The target is an FAD-binding oxidoreductase from Colwelliaceae.

Target sequence: MIVICITLWFFNFSLFDRNTLTPFISDGCSMFPDGTIKQKELWLNCCIQHDYEYWQGGTYQQKVASDQALKICVTDVGQPEIAALMMTGVSVGGTAYLPTKFRWGYGWPYPRLYGALSIEEQKKVKALQPLTLNNAID

Starting minibinder sequence: QRRERLKGMSAEELSDEIYILMEQLLASTDPARKKRLIDEAKDAIKALASHPDADSASLRKKTGYHEIVAEKVQ

In silico complex, binder last:
């Protein structure tokens, strides 16, 4: 107990930036295929755009908007039933409160609550975002 | 019944189930069958999203997955 407290004191947690954003990486559609057997990447770009919003996080309203944008994107490629299934997945698995790799705000350390990004956080997003989203596919 | 079966499945089995249901849904023209497939897929998605191994169950990286799915949906 005492050794742990002394070690933490000597490192001075204010010198470590615990709020480190990882560079944007997308695995495409987490838990879902990226398309059909015939068009294997049909809605991949929809998932990558959604992952970009999820990576940076933000307010709950921004999460809702991001999920609706995913639904619209997948519906626009002609697959409204797939869009409905995706909405189920993100409503259960995309919450900021679960420590998954695909949670809202997954670019930041867990835990991270809903909330607007600070000016400093926005600078980190700009510095670590890809030049194009396709360059960040894992 | 269905929820109990899904609780016993691995994340990989759930991922395979979702792919099969999605391909069957895309191949179906019967509205009643489509509704049943959507309901089944939603339940499987909920089970996978809450599964402790969900992070490791990526279908995108599986070699040959499309051949396995095509065989099962015939």
């Amino acid at each position: 107990m005492i050794v742990i407290c002394i070690t933490l004191w000597f490192f001075n947690f204010s010198l470590f930036d615990r709020n480190t954003l990882t560079p944007f990486i997308s695995d495409g559609c987490s838990m879902f295929p990226d398309g059909t057997i015939k068009q294997k990447e049909l809605w991949l770009n929809c998932c990558i755009q959604h992952d970009y919003e999820y990576w940076q996080g933000g307010t709950y309203q921004q999460k809702v908007a991001s999920d609706q944008a995913l639904k619209i994107c997948v519906t626009d490629v002609g697959q409204p039933e797939i869009a409905a299934l995706m909405m189920t997945g993100v409503s259960v698995g995309g919450t900021a409160y679960l420590p998954t790799k695909f949670r809202w705000g997954y670019g930041w350390p867990y835990p991270r609550l809903y909330g607007a990004l600070s000016i400093e956080e926005q600078k980190k997003v700009k510095a670590l975002q890809p030049l194009t989203l396709n360059n960040a596919i894992d | 019944q269905r929820r109990e079966r899904l609780k016993g499945m691995s994340a990989e089995e759930l991922s395979d189930e979702i792919y099969i249901l999605m391909e069957q849904l895309l191949a179906s023209t019967d509205p009643a069958r489509k509704k049943r497939l959507i309901d089944e897929a939603k339940d499987a998605i909920k089970a996978l999203a809450s599964h402790p191994d969900a992070d490791s169950a990526s279908l995108r990286k599986k070699t040959g997955y499309h051949e396995i799915v095509a065989e099962k949906v015939q």

All structures and effects on binding described here are computed predictions, and none has been measured in the laboratory.

The first step changes the binder by M22R, L25M, K34R and V69N. In the starting design, M22 of helix 2 sits among target F32, P33, W43 and I82. Binder L25 rests against target E81, with which binder K34 forms a salt bridge, while V69 has no steady partner. The variant is a far poorer predicted binder and cannot be placed on the target with confidence. A charge entering the hydrophobic site around position 22 is a plausible cause, although this step does not isolate it. The starting design remains the running best.

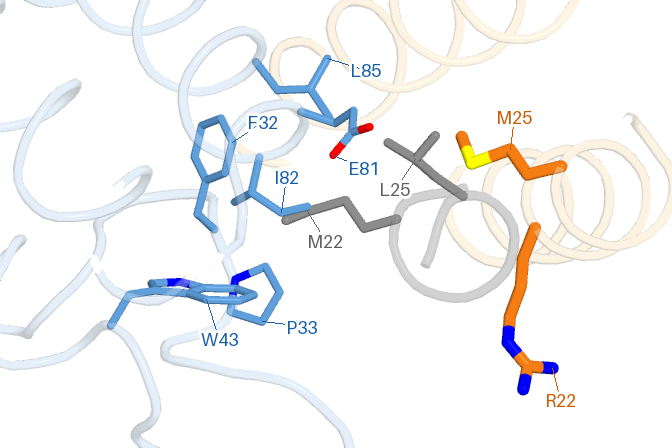
M22R and L25M are laid onto the earlier pose near target F32, P33, W43, E81 and I82, with old side chains in gray, new ones in orange and target residues in blue. Throughout, dashed lines are the polar contacts of just the one model drawn; the text goes by what most predictions agree on, which may be fewer bonds.

The second step combines I18Q, E23I, L26Y and V69A. Binder I18 grazes target M31, E23 hydrogen-bonds to the backbone of target I37, and L26 lies against target T36 and I82. The modelled interaction gets much weaker, and no reliable pose emerges. Isoleucine cannot supply the side-chain hydrogen bond of glutamate, and tyrosine may crowd the leucine site, but the individual effects cannot be separated.

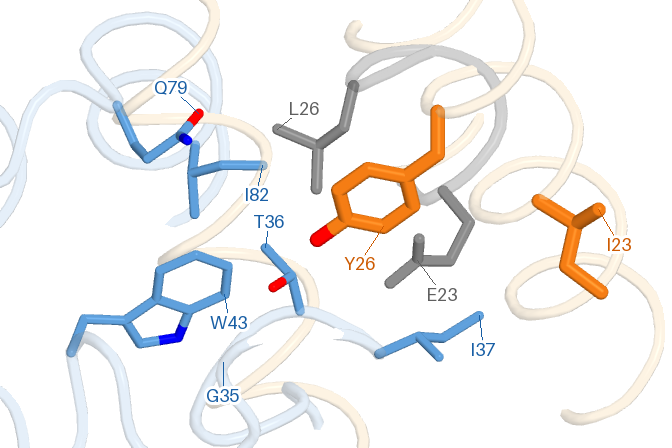
E23I and L26Y are laid onto the earlier pose near target T36, I37, Q79 and I82.

Next come Y19N, D55S, A57K and A70E. Binder Y19 contacts target P33, and A70 contacts target I37. Binder D55 touches target T100 and K101 and hydrogen-bonds to the latter's backbone, whereas A57 has no steady contact. The set is computed to be unfavorable. Binder S55 keeps only target T100, N19 and K57 merely brush the target, and E70 loses its contact. The backbone bond made by binder E23 also disappears, so the cost may reflect several scattered losses.

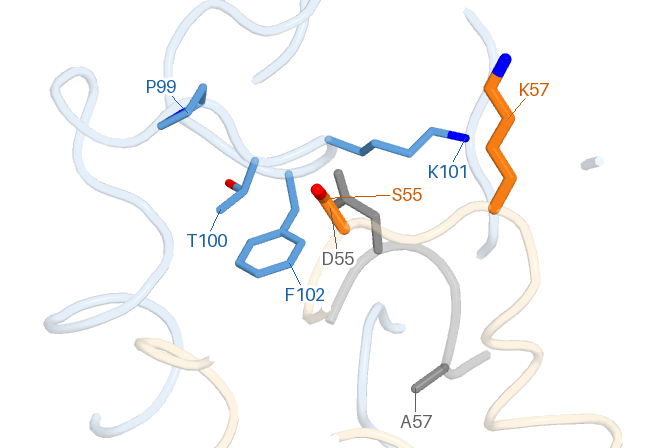
D55S and A57K are shown with target P99, T100, K101 and F102.

The fourth step pairs E23P with K34R, altering the binder residues that bond to the backbone of target I37 and to target E81. The pair is expected to hurt greatly. Arginine preserves the salt bridge, while proline stays against target I37 without the hydrogen bond. Because proline also lacks the amide hydrogen that holds a helix together, disturbance of helix 2 is the likelier explanation.

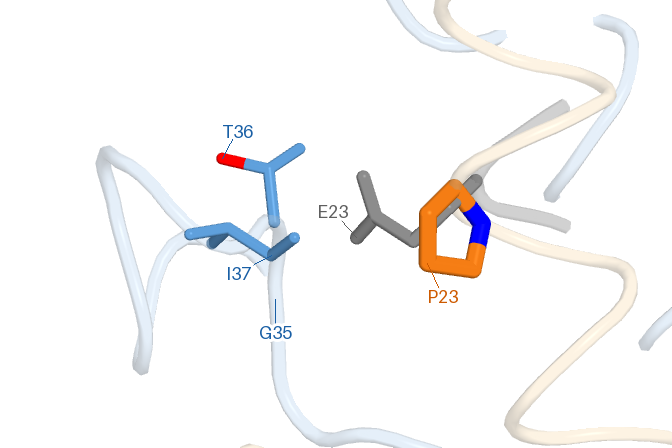
E23P is shown with target G35, T36 and I37.

The fifth step introduces K34S, I38F, L48N and D55E. In helix 3, K34 pairs with target E81, I38 grazes target E81 and L85, and L48 touches target M31; in helix 4, D55 meets target T100 and K101. Predicted binding is about the same, and the changes are not kept. The salt bridge is gone and E55 retains only a contact with target K101, but F38 lies against target A84 and L85, and N48 bonds to the backbone of target M31. Gains and losses may cancel.

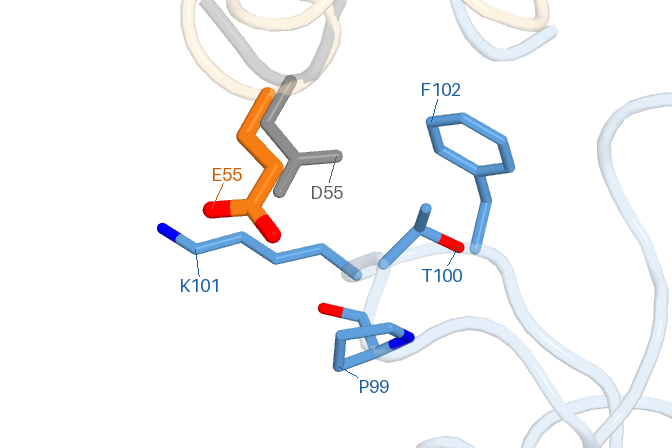
D55E is shown with target P99, T100, K101 and F102.

Y19P and K34F then replace the binder's tyrosine on target P33 and its lysine opposite target E81. The result is a much poorer predicted binder, with no dependable placement on the target. A proline in helix 2 and an uncharged ring facing a carboxylate could each contribute.

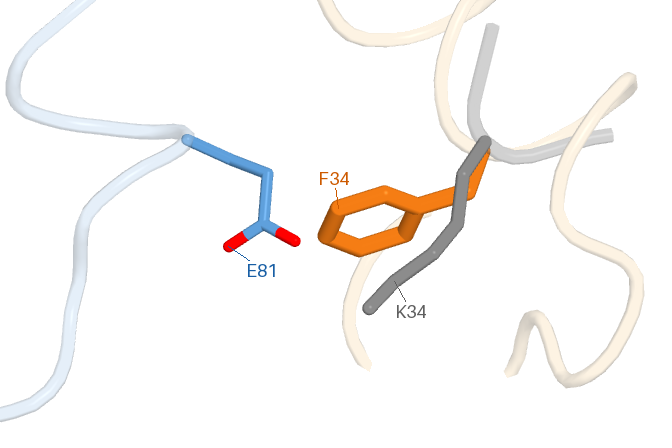
K34F is laid onto the earlier pose beside target E81.

The seventh step is A70F alone, at a helix 5 alanine that touches target I37. The modelled interaction is essentially unchanged. The phenylalanine finds no steady partner, which suggests that the original contact matters little and that extra bulk here adds no useful interface.

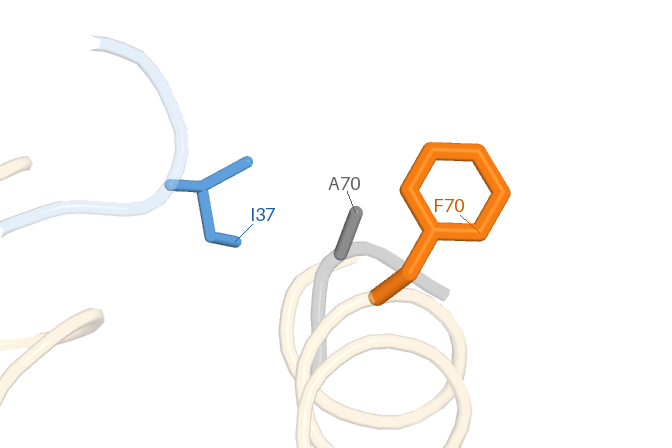
A70F is shown with target I37.

The eighth step joins A41E to D55E. Binder A41 faces target L85, and D55 holds the backbone of target K101. The pair is computed to be neutral. E41 still contacts target L85, perhaps through the nonpolar stem of its side chain, and E55 touches target K101 without the hydrogen bond. That bond thus appears dispensable.

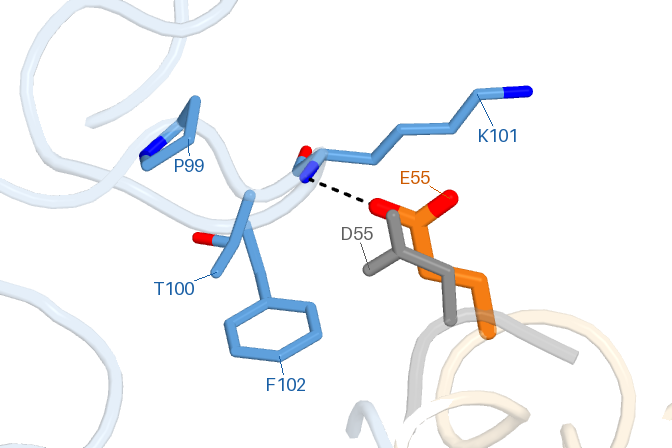
D55E is shown beside the target stretch from P99 to F102.

I45F and H66D follow. Binder I45 sits on helix 3 between target F32, L85 and T88, and H66 touches target K40. The modelled interaction gets weaker, even though D66 forms a salt bridge with target K40 and F45 reaches target M31, F32, L85 and G89, giving up T88. The contacts do not readily explain the decline, although the ring may be too large for a site that accommodates isoleucine.

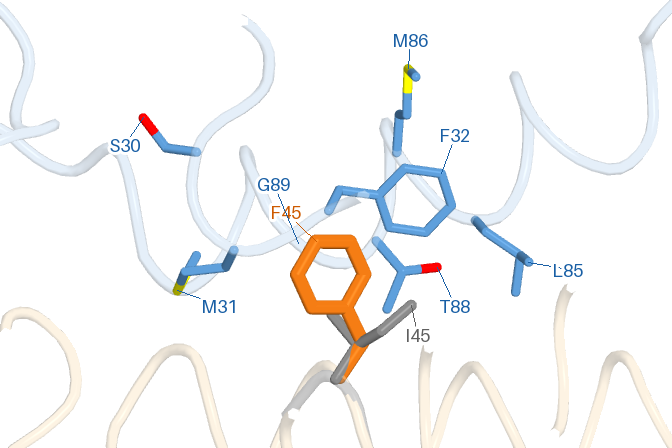
I45F is shown with target M31, F32, L85, T88 and G89.

The tenth step makes I18Y and L48I on two sides of target M31, which binder I18 grazes and L48 contacts more fully. These changes are computed to be strongly unfavorable. Y18 lies against target F32 and I48 stays on target M31, but the binder shifts and its E23 loses the bond to target I37. The larger tyrosine or the differently branched isoleucine may force this rearrangement.

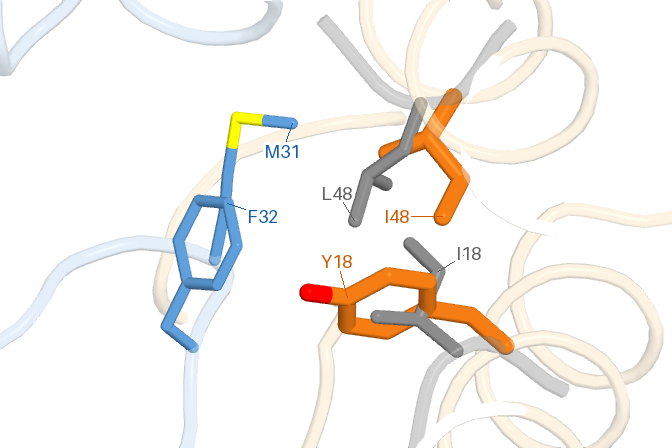
I18Y and L48I are shown with target M31 and F32.

M22R now appears on its own, replacing the methionine surrounded by target F32, P33, W43 and I82. The variant is a far poorer predicted binder and has no credible pose. This change alone is therefore enough to produce a loss like that of the first step. The likely reason is that arginine must shed water to enter a nonpolar site that offers no compensating charge.

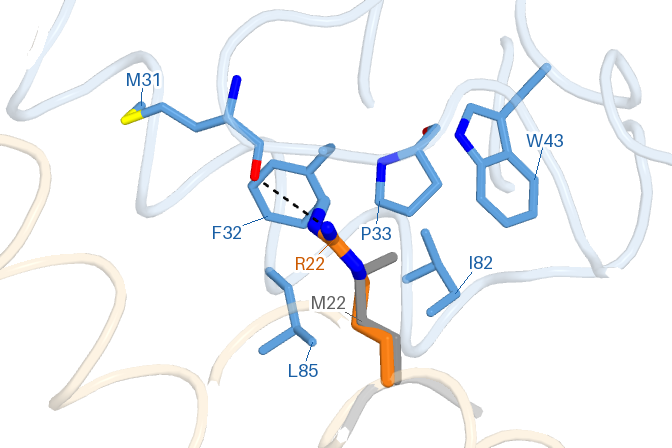
M22R is shown with target M31, F32, P33, W43, I82 and L85.

The twelfth step combines L26N and V69W. Binder L26 contacts target T36 and I82, while V69 has no steady contact. The combination is expected to hurt. N26 only skims target T36, Q79 and I82, and W69 only skims target I37. The shorter, polar asparagine probably gives up hydrophobic packing that the tryptophan does not replace.

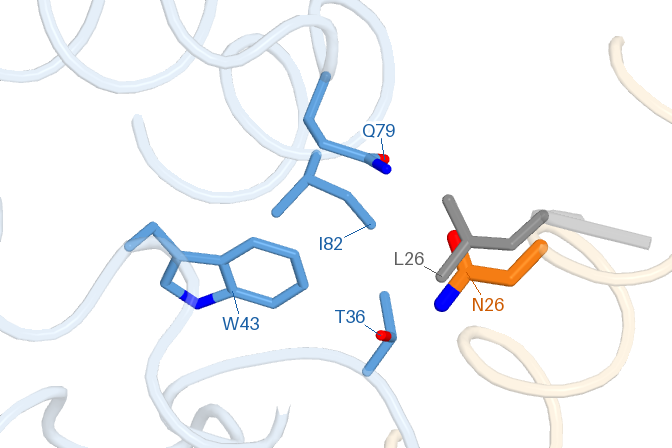
L26N is shown with target T36, W43, Q79 and I82.

K34Y by itself exchanges the lysine that pairs with target E81 for a tyrosine. The modelled interaction gets weaker, leaving the starting design as the running best. The ring touches target E81 but cannot form a salt bridge. The charge pair thus seems useful, although the neutral set containing K34S suggests that other contacts can make up for it.

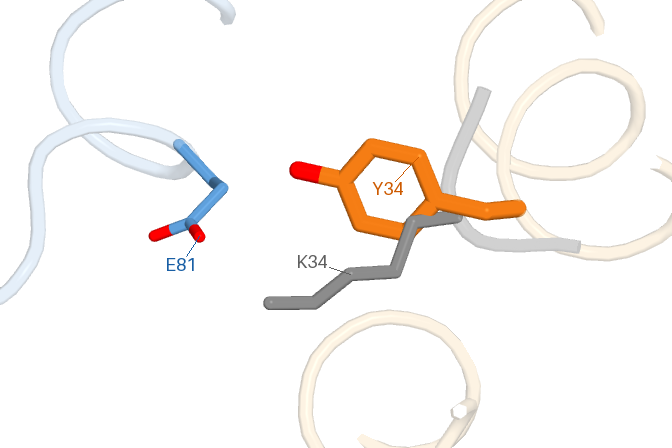
K34Y is shown with target E81.

The fourteenth step, Y19A, removes the helix 2 ring that rests on target P33. The variant is a better predicted binder and becomes the running best. A19 scarcely reaches target P33; elsewhere, binder V69 gains target I37, while L26 loses target T36 and K42 loses target L85. These contacts give no clear explanation, but a small side chain may let the helix settle more comfortably against the target loop.

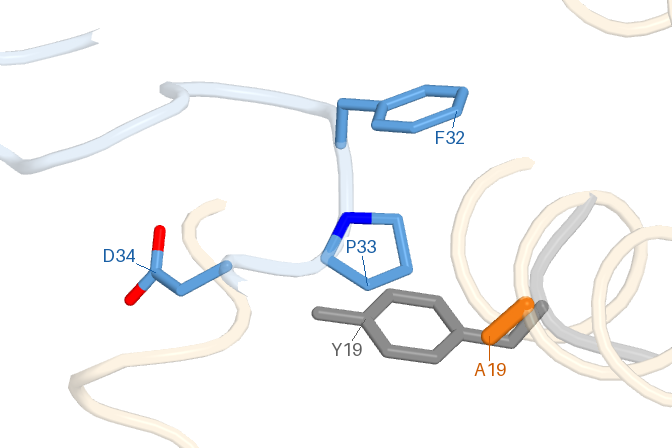
Y19A is shown with target F32, P33 and D34.

On this background come S15F and I38M. Binder S15 makes only glancing contact with target M31, as I38 does with target E81 and L85. The modelled interaction gets stronger, and both changes are carried forward. F15 covers target M31, F32 and P33, and M38 settles against target E81 and L85. In helix 4, A54 and A57 gain target M31 and S58 hydrogen-bonds to target D27, though a few other contacts lapse. Both new side chains plausibly fill loosely packed space, and neither can be credited alone.

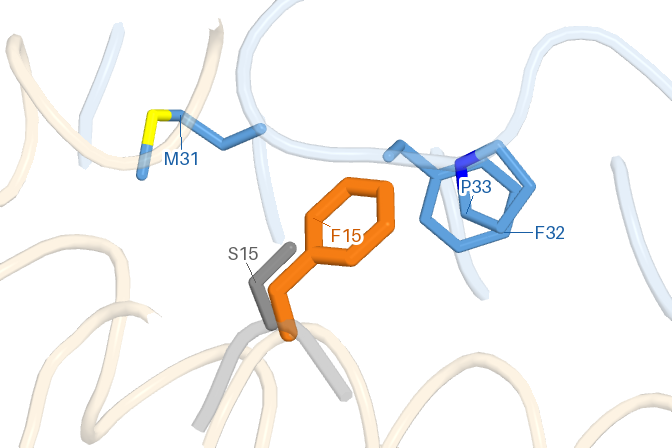
S15F is shown with target M31, F32 and P33.

The sixteenth step applies M22F, A41I, I45M and A57G. Binder M22 occupies its hydrophobic site, A41 touches target L85, I45 touches target F32, L85 and T88, and A57 touches target M31. The set is computed to be highly unfavorable and is discarded. F22 and I41 keep the same partners, but the pose moves, M45 loses target T88, G57 leaves target M31, and binder L26 loses target I82. Added bulk in an already filled core may push the two surfaces out of register.

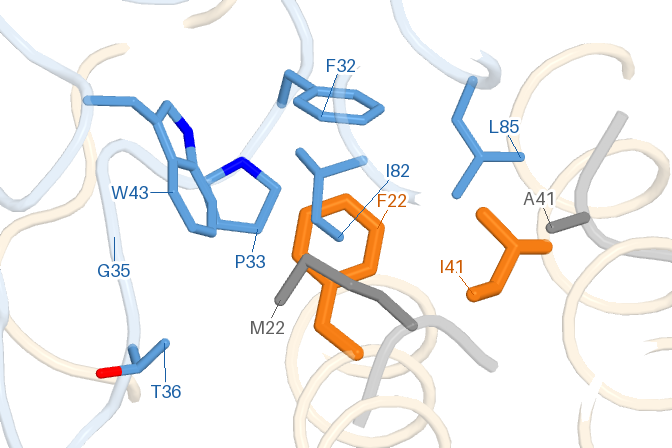
M22F and A41I are shown with target F32, P33, W43, I82 and L85.

I68V shortens a helix 5 side chain that has no steady contact with the target. Predicted binding stays level, and the running best is retained. Valine likewise finds no partner, as is reasonable for a conservative change outside the contact surface.

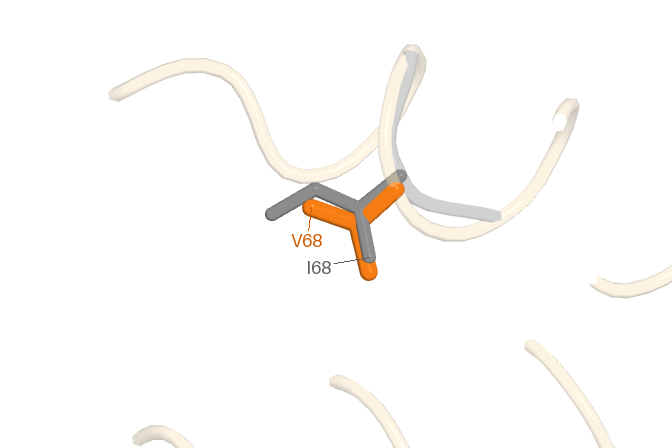
I68V is shown with no target residue close enough to be drawn.

The eighteenth step brings E23Y, K42M, L48K and H66Y. Binder E23 bonds to the backbone of target I37, K42 touches target T88, L48 touches target M31, and H66 touches target I37 and K40. The modelled interaction gets much weaker. Nevertheless, Y23, K48 and Y66 hydrogen-bond to the target backbone at G35, M31 and K40 respectively, and M42 adds target L85. Losing the glutamate's bond or placing a charge beside target M31 may outweigh these gains, but the contacts leave the cause open.

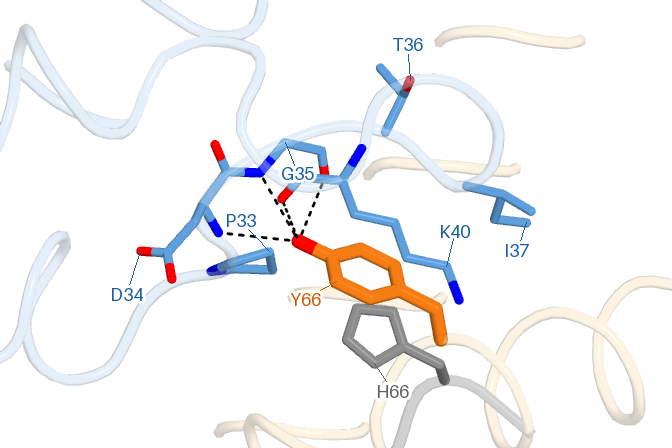
H66Y is shown with target T36, I37 and K40 and their neighbors.

The nineteenth step makes A19G, D39S, A54N and D55E. Binder A19 grazes target P33, D39 has no steady partner, A54 touches target M31, and D55 touches target K101. Together the changes are expected to help, and all are kept. Each position has the same contacts as before, while binder S58 trades its hydrogen bond to target D27 for simple contact and binder K62 loses a salt bridge to target D138. The contacts do not account for the gain, and no single change can claim it.

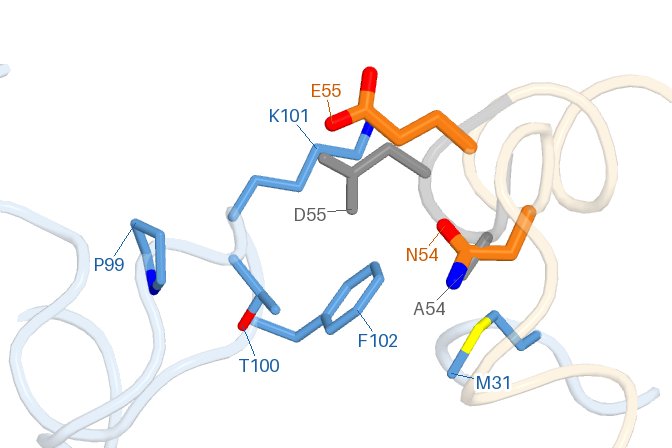
D55E and A54N are shown with target M31, T100, K101 and F102.

This variant is the best design overall and a far better predicted binder than the start, with a confidently modelled interface. It differs from the starting design by S15F, Y19G, I38M, D39S, A54N and D55E.

Final sequence: QRRERLKGMSAEELFDEIGILMEQLLASTDPARKKRLMSEAKDAIKALASHPDNESASLRKKTGYHEIVAEKVQ

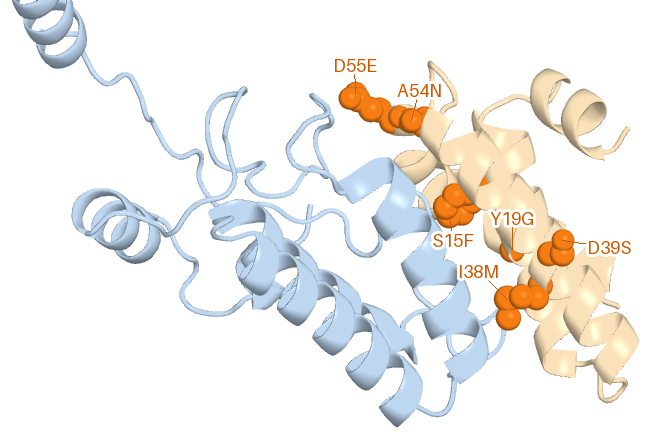
The whole final complex is shown with the target in pale blue, the binder in pale orange and the side chains that differ from the start as orange spheres.

The predictions favor a binder whose helices 2 and 3 present a closely fitted hydrophobic face to target M31, F32, P33, W43, I82 and L85. Binder M22 lies at its center, supported by the aliphatic I18, L26, I45 and L48 and the small A41. Phenylalanine at 15 and methionine at 38, tested only together, are favored where the original contact is loose, whereas position 19 does better with a very small residue than with tyrosine.

Around this face, the favored design keeps polar partners: binder E23 for the backbone of target I37, and binder K34 for target E81. Binder K61, which no step changes, pairs with target D34 and bonds to the backbone of target D27, C29 and F32. The predictions argue most directly against arginine at binder position 22 and tyrosine at 34. With less certainty, since the changes come in groups, they also disfavor proline in helix 2, a polar residue at 26, and aromatic bulk at 18, 22 or 45. Additional hydrogen bonds or salt bridges do not by themselves make a better predicted binder.